Designing a minibinder against a bacterial SRPBCC family protein

The surface to be covered on this bacterial SRPBCC family protein is built from helices, strands and the loops between them. It mixes greasy side chains, including several flexible methionines, with polar groups and stretches of backbone.

The target sequence is: MADTVSESVKINATPEEVMAVIANLEDYPNWGGGFTGVEIVSTHDDGAAKDVAFSIATPMGKDTYEISYIWTGNDGVSWTLNNDEDGKPKSSMMKKLAGSYTLEAEGSGTKVTYELEIDPKIPMMGFMKKKAAATIVDQALNGLKKRVES

The starting binder, 64 residues long, is: PTKEEVKKLMESILDYAKKNDLNYEKVKKLFDKYIKKLKKVNSEEELDELLDELTKFLIPVYPP

The predicted pose of the binder on its target:
């Protein structure tokens, strides 16, 4: 059973301005909370990042995970956790990770919706999976809003 | 969730960290702190606040 969480925030910037911050992947260690590194592993034919490896510091140690992006211009972006050649997830903490930002112009600003589905490797009850997903979404949206509006 | 369920969750995570060599001593130190906090919880609101703290410790941000 998937534990999908969705939340929205209003950001006082245009969709183009918001998407520029989202797409500036190598800047994430400067604002994203816990990121220690970003490596663009591959690109789409138009040069946009496709496979990206993130490094993070956690209380359980360092984690590196790799996701694939699908970009839809200033309308949004989605991603899914990659598996290795043996079918194992490229993350030490997650079995599955998938999400999206959806951007809608709203007056002079942007309504940003963050949707996230996770399946952690650590044994958890369903209420804890949903709380974990909600925490990630809340931190990401608030961090994005702060970065864009600063 | 009940206090007992939250305690069992922490014990399960600690056992997982030990078996997988995932910074066990640090996790144990933090869980000893949270077990003490759990004993002082007297309301559903206080329990939810403790769960929020525990979640932020265990699950770092995974932005795109």
């Amino acid at each position: 059973m998937a534990d999908t969480v969705s939340e929205s925030v209003k950001i006082n910037a245009t969709p183009e301005e918001v998407m520029a911050v989202i797409a500036n992947l190598e800047d994430y260690p400067n604002w994203g909370g816990g990121f220690t590194g970003v490596e663009i592993v591959s690109t789409h034919d138009d040069g946009a990042a496709k496979d990206v490896a993130f490094s993070i510091a956690t209380p359980m140690g360092k984690d590196t995970y790799e996701i694939s992006y699908i970009w839809t211009g200033n309308d949004g972006v989605s991603w899914t956790l990659n598996n290795d050649e043996d079918g194992k997830p490229k993350s030490s903490m997650m079995k599955k990770l998938a999400g999206s930002y959806t951007l809608e112009a709203e007056g002079s600003g942007t309504k940003v919706t963050y949707e996230l589905e996770i399946d952690p490797k650590i044994p958890m009850m369903g209420f804890m999976k949903k709380k974990a997903a909600a925490t990630i979404v809340d931190q990401a949206l608030n961090g994005l809003k702060k970065r864009v509006e600063s | 969730p009940t206090k007992e369920e939250v305690k069992k969750l922490m014990e399960s995570i600690l056992d997982y960290a030990k078996k997988n060599d995932l910074n066990y001593e640090k996790v144990k130190k933090l869980f000893d702190k949270y077990i003490k906090k759990l004993k002082k919880v007297n309301s559903e609101e206080e329990l939810d606040e403790l769960l929020d703290e525990l979640t932020k410790f265990l699950i770092p941000v995974y932005p795109p």

Every structure and binding outcome here is a computed prediction, and none comes from an assay. Each round makes one or two substitutions in the template, meaning the best design so far, and compares the variant with it. The first template is the starting binder, whose placement on the target is uncertain.

1. Is the F57Y variant predicted to lose or gain affinity relative to the template? Neither. The substitution adds a hydroxyl to an aromatic ring in the binder's third helix. With either ring the binder lacks a reliable position on the target, so there are no contacts to interpret. The template keeps Phe57.

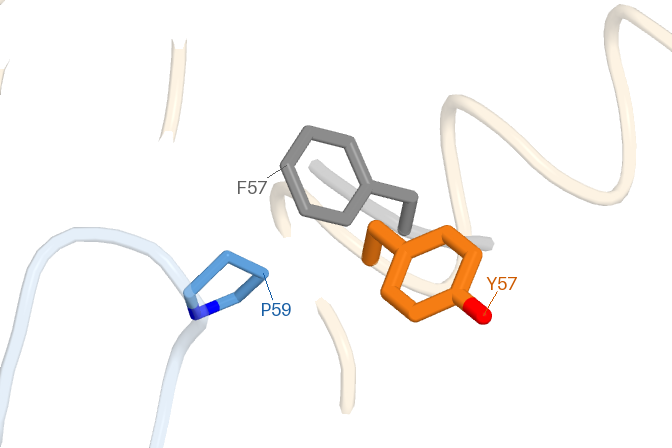
F57Y is shown near the target's Pro59, with the old side chain gray, the new one orange and target residues blue. These views use one predicted model apiece and draw its polar contacts as dashes; the text goes by what most predictions agree on, which may be fewer bonds.

2. Does N23Q disrupt the binder's predicted association with the target? No, association is essentially unaffected. Glutamine keeps the amide of this binder loop residue and extends it by one carbon, but the docking remains just as uncertain. Asn23 stays.

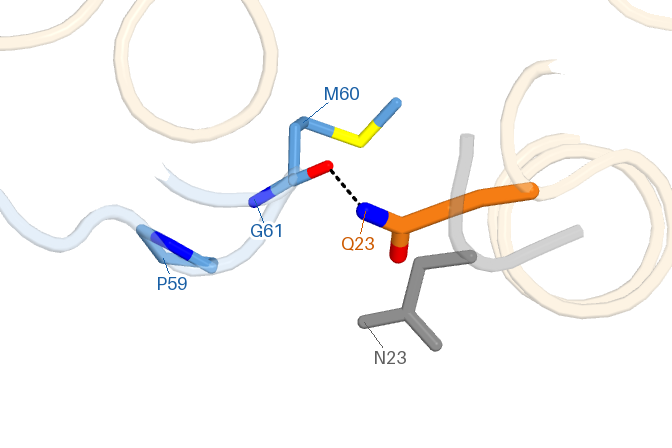
N23Q is shown with the target's Pro59, Met60 and Gly61.

3. Which direction does the predicted affinity move with I13V? It stays about where it is. Valine shortens a greasy side chain in the binder's first helix. The binder still has no settled placement, so this says little about what the position needs, and the template is unchanged.

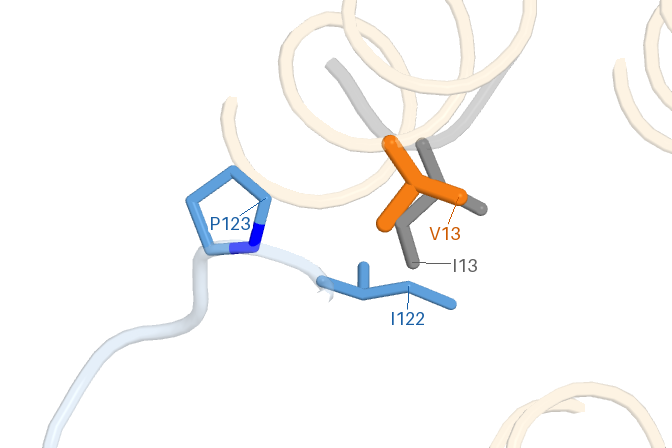
I13V is shown beside the target's Ile122 and Pro123.

4. How is predicted binding affected by L9F together with L22F? Hardly at all. Contacts can now be made out: Phe9, in the binder's first helix, rests on the target's Met124 and Met128, while Phe22, in a binder loop, meets the target's Met60 and Ser92. Aromatic rings often pair well with methionine, yet these contacts bring no clear advantage. Both leucines stay.

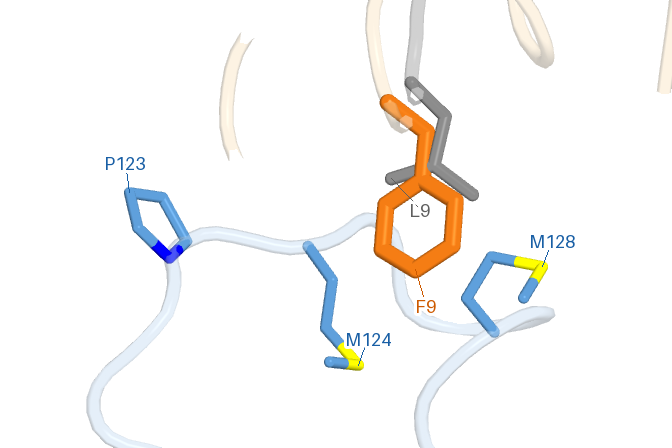
L9F is shown with the target's Pro123, Met124 and Met128.

5. Does the variant with I13T and I59F lose or gain affinity? It is predicted to gain. Where the template has no dependable docking, this variant sets Thr13, in its first helix, against the target's Met60 and Ile122. Phe59, in the binder loop after the third helix, nestles among the target's Met94, Pro120, Met124, Ala132 and Ile136. A broad nonpolar ring suits such a greasy pocket and could anchor the binder, but the substitutions arrive together, so neither earns the credit alone. Both enter the template.

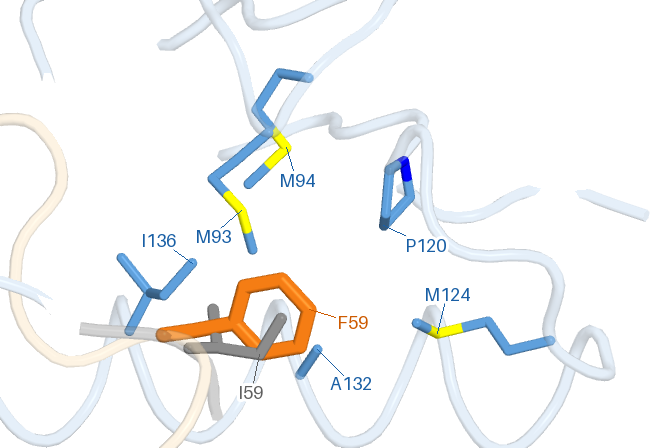
I59F is shown among the target's Met93, Met94, Pro120, Met124, Ala132 and Ile136.

6. Does S12N disrupt association with the target? No, association is predicted to improve. Ser12, in the binder's first helix, only grazes the target's Ile122 and Pro123. Asn12 lies against Pro123 and forms a hydrogen bond to its backbone. The longer side chain probably brings a hydrogen-bond donor within reach of a carbonyl that serine misses. Asn12 is carried forward.

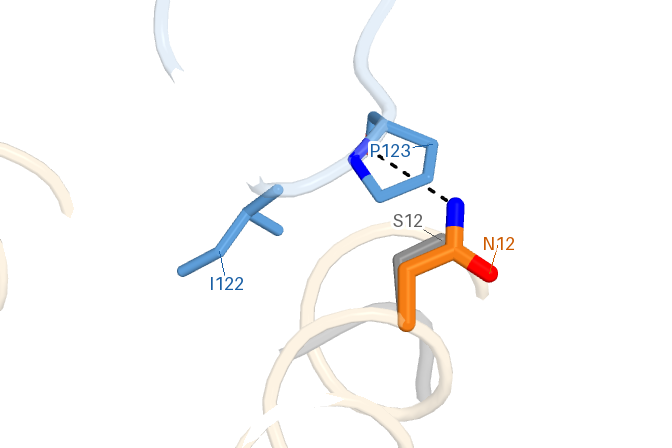
S12N is shown next to the target's Ile122 and Pro123.

7. Which way does the predicted affinity move with T55I? Upward. Thr55, in the binder's third helix, touches the target's Ala132 and hydrogen-bonds to its Thr135. Isoleucine gives up that bond but packs across Lys131, Ala132 and Thr135 on the target helix. Elsewhere, the binder's Pro64 gains contact with the target's Phe54, and its Pro60 loses a backbone hydrogen bond to the target's Gln139. Wider nonpolar contact seems to outweigh the lost bonds, and Ile55 joins the template.

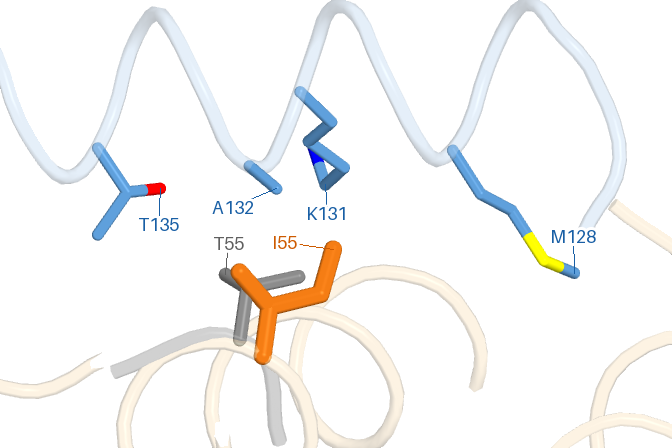
T55I is shown with the target's Met128, Lys131, Ala132 and Thr135.

8. How does L51A affect predicted binding? Negatively. Leu51, in the binder's third helix, lies on the target's Met128 and Lys131, whereas alanine reaches only Lys131. The binder's Leu9 also loses Met128, and its Pro63 loses packing with the target's Tyr65 and a backbone hydrogen bond to Tyr114. A new contact between the binder's Lys56 and the target's Gln139 does not make up for this. Leucine's bulk likely helps hold both binder helices around Met128, and it is retained.

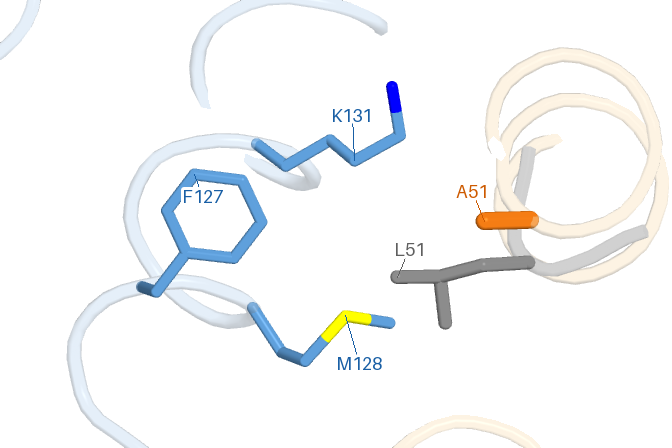
L51A is shown with the target's Phe127, Met128 and Lys131.

9. Does the V61P variant lose or gain affinity against the template? Neither, by the prediction. Val61, in the binder's C-terminal tail, touches the target loop of Gly33, Gly34 and Phe35, while proline meets the target's Gln139 instead. The binder's Pro64 takes over from Pro63 against the target's Trp79, and the binder's Asn23 gains a backbone-to-backbone hydrogen bond with the target's Met60. These exchanges appear to balance out, so Val61 remains.

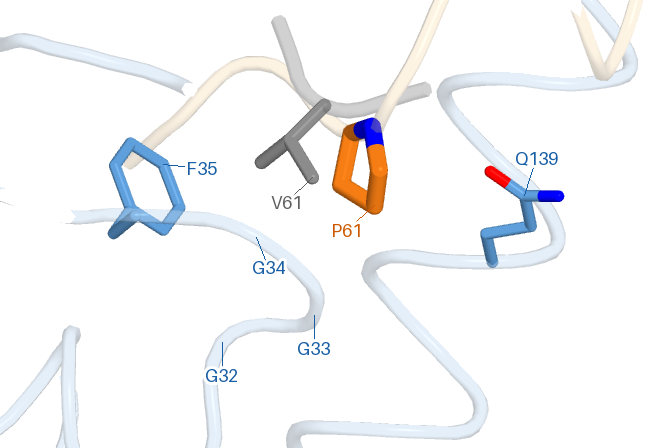
V61P is shown with the target's Gly32, Gly33, Gly34, Phe35 and Gln139.

10. Does Y62L disrupt the modelled association? No, it leaves association much as it is. Tyr62, in the binder's tail, sits among the target's Ile56, Tyr65, Met93, Met94 and Ile136 and hydrogen-bonds to the target's Asp63. Leucine cannot make that bond, but it keeps Tyr65 and Ile136 and adds the target's Leu97. Meanwhile the binder's Pro64 trades the target's Phe35 for Tyr101. Filling this space with a large hydrophobic group may matter more than the hydroxyl does. The template keeps Tyr62.

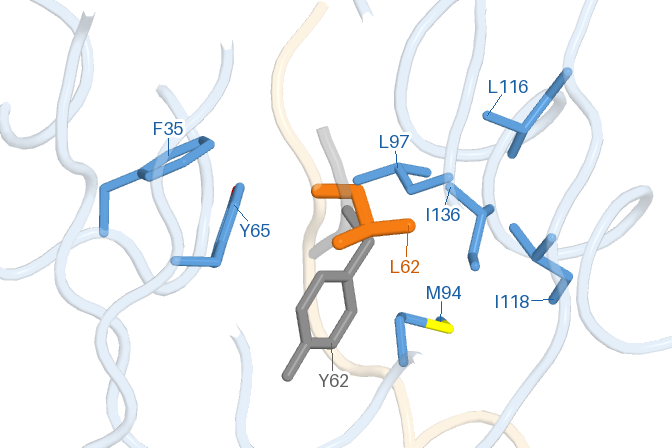
Y62L is shown amid the target's Phe35, Tyr65, Met94, Leu97, Leu116, Ile118 and Ile136.

11. In which direction does N12Y move the predicted affinity? Downward. Tyrosine at this position in the binder's first helix still leans on the target's Pro123, but the hydrogen bond to that residue's backbone disappears. Together with the earlier serine, this suggests that the site rewards a well-placed donor more than sheer size. Asn12 stays.

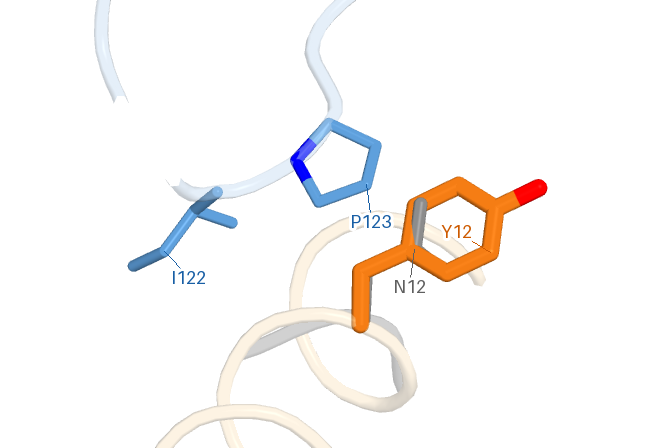
N12Y is shown beside the target's Ile122 and Pro123.

12. What do E5A and L58Y together do to predicted binding? They weaken it greatly. Glu5, in the binder's first helix, rests on the target's Met125, while alanine only brushes Met125, Phe127 and Met128. Leu58, in the binder's third helix, lightly touches the target's Met60, Met93 and Ile122, and tyrosine finds no lasting partner. The binder's Tyr62 picks up the target's Leu97, but its Pro63 and Pro64 lose the target's Trp79, Phe35 and Phe54. The bulky ring may unsettle the tail, although this round cannot separate the substitutions. Neither is kept.

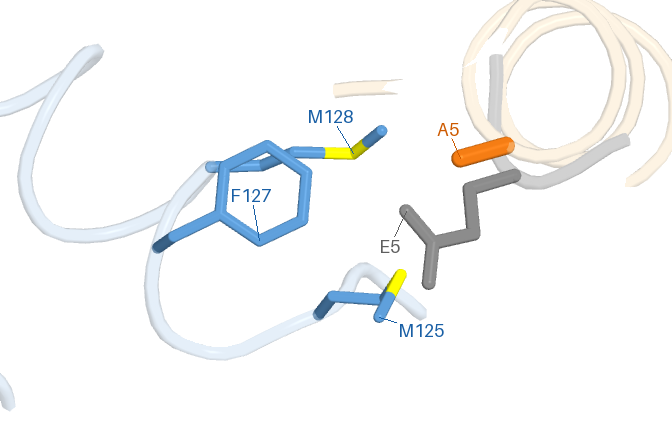
E5A is shown with the target's Met125, Phe127 and Met128.

13. Does the variant carrying L51V and K56F lose or gain affinity? It is predicted to lose. Both positions are in the binder's third helix. Val51, like alanine before it, keeps the target's Lys131 but falls short of Met128. Phe56 meets the target's Gln139, where lysine touches Thr135. The binder's tail gains the target's Ile67 and Trp31 and loses Phe54. The repeated loss of Met128 makes the shorter residue at 51 a plausible cause, but Phe56 could contribute. The template is unchanged.

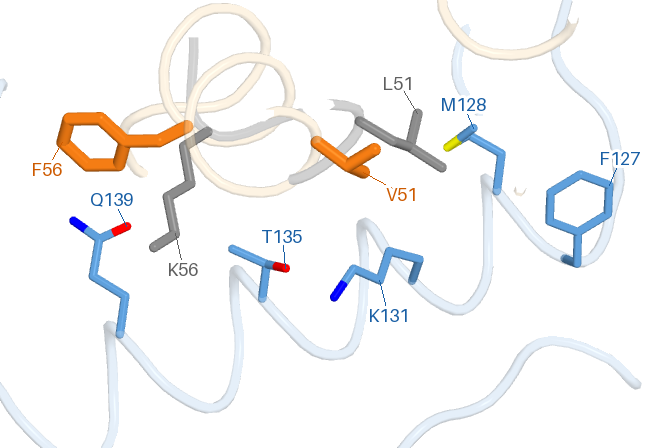
L51V and K56F are shown with the target's Phe127, Met128, Lys131, Thr135 and Gln139.

14. Does K56L disrupt association with the target? No, the predicted association is about the same. Leucine keeps the contact that the binder's Lys56 makes with the target's Thr135 and adds Gln139. The positive charge thus seems dispensable, while extra grease beside these polar residues buys little. Lys56 stays.

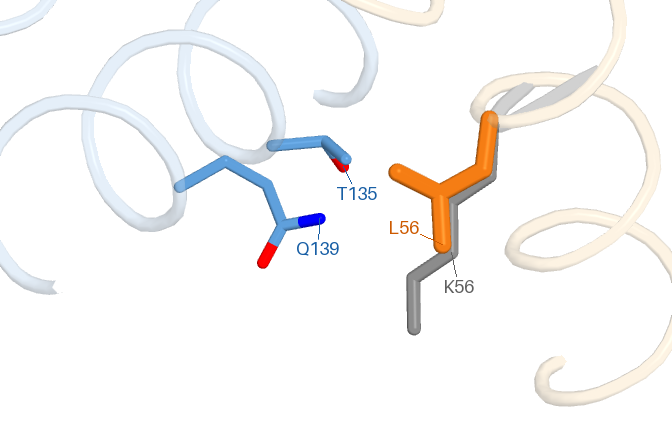
K56L is shown next to the target's Thr135 and Gln139.

15. Where does the predicted affinity go with N12R and L58F? Sharply downward. The binder's Arg12 touches the target's Pro123 without asparagine's hydrogen bond, so carrying donors is apparently not enough unless they are well placed. The binder's Phe58 lies against the target's Met60, which leucine only skims. The lost bond may explain part of the drop, and this is another large setback involving a ring at 58, but the contacts do not show how the blame divides. Both substitutions are discarded.

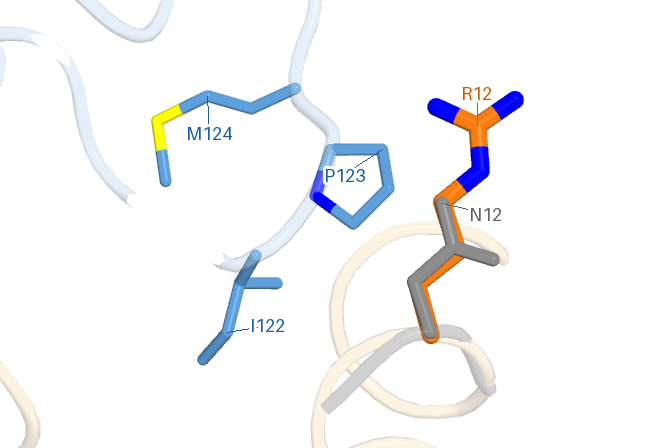
N12R is shown with the target's Ile122, Pro123 and Met124.

16. How is predicted binding affected by E5A alone? It isn't, really. The binder's Ala5 makes only glancing contact with the target's Met125 and Met128, in place of glutamate's packing on Met125, and its Pro64 loses the target's Phe54. Since these changes cost so little, the large drop in round 12 points to L58Y, by itself or in combination. The template keeps Glu5.

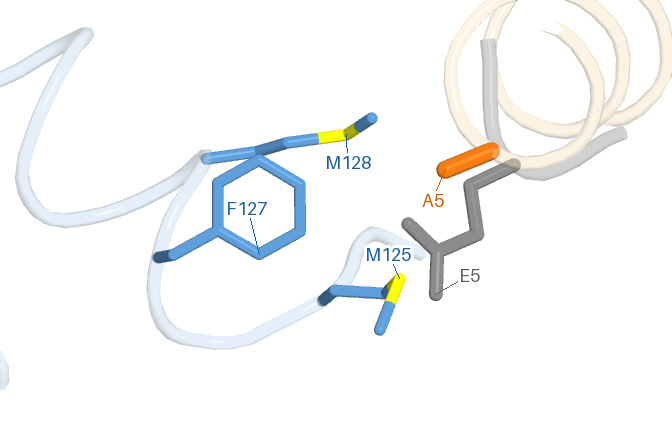
E5A is shown near the target's Met125, Phe127 and Met128.

17. Does the P63S variant lose or gain affinity relative to the template? It gains, according to the prediction. Pro63, in the binder's tail, sits against the target's Tyr65, Trp79, Leu97, Tyr114 and Leu116, with a backbone hydrogen bond to Tyr114. Serine still touches both leucines, hydrogen-bonds to Trp79 and Tyr114, and bonds through its backbone to Tyr65. A small hydroxyl-bearing residue probably satisfies the polar groups on these rings better than proline can. The binder's Pro64 loses the target's Tyr28 and Phe35, but farther away its Leu22 meets the target's Ser92, and its Asn23 and Lys26 hydrogen-bond to the backbone of the target's Met60 and Pro59, respectively. Ser63 enters the template.

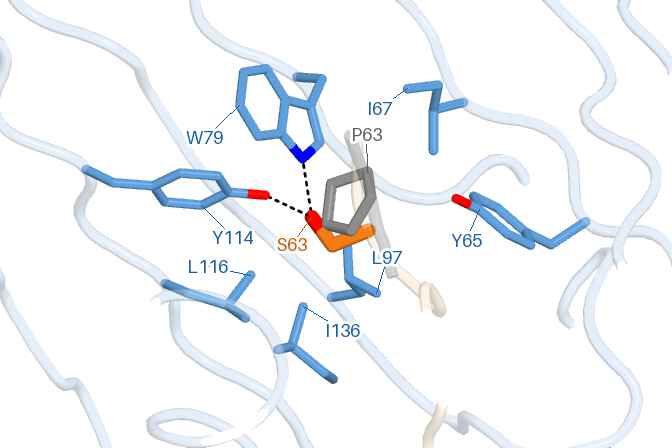
P63S is shown among the target's Tyr65, Ile67, Trp79, Leu97, Tyr114, Leu116 and Ile136.

The best design overall carries S12N, I13T, T55I, I59F and P63S. It is predicted to bind far better than the starting binder, and its modelled interface is well defined.

Its sequence is: PTKEEVKKLMENTLDYAKKNDLNYEKVKKLFDKYIKKLKKVNSEEELDELLDELIKFLFPVYSP

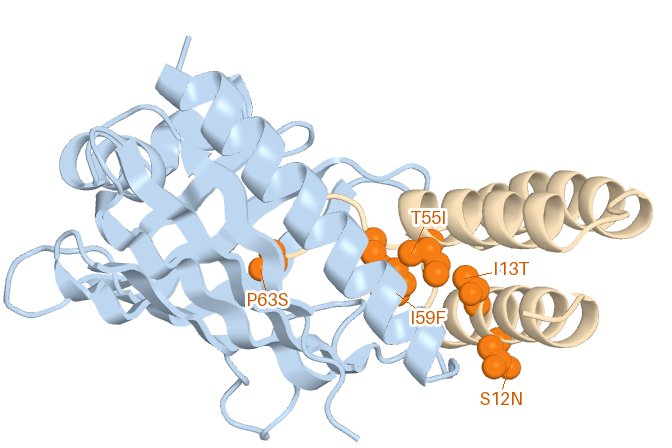
The final complex is shown with the target pale blue, the binder pale orange and the side chains that differ from the start as orange spheres.

The predictions favor a binder that lays nonpolar side chains along the target helix running from Phe127 to Ile136. Leucine at binder position 51 reaches the target's Met128, and isoleucine at 55 covers its Lys131 and Ala132. The binder's Asp48 and Asp52 form salt bridges with Lys131, though neither is tested by substitution. Phenylalanine at 59 fills the methionine-rich pocket nearby and threonine at 13 rests on the target's Ile122, a pair whose benefit is seen only jointly.

The predictions also favor precisely placed polar groups: asparagine at binder position 12 for the backbone of the target's Pro123, and serine at 63 for its Trp79 and Tyr114. Between these sites, a large hydrophobic residue at 62, either tyrosine or leucine, sits against the target's Tyr65. Binder positions 5, 56 and 61 each tolerate a substitution with little predicted effect.

What the predictions argue against is shortening the binder's Leu51, exchanging Asn12 for a large residue that misses the backbone bond, and, on the evidence of paired substitutions only, putting an aromatic ring in place of Leu58.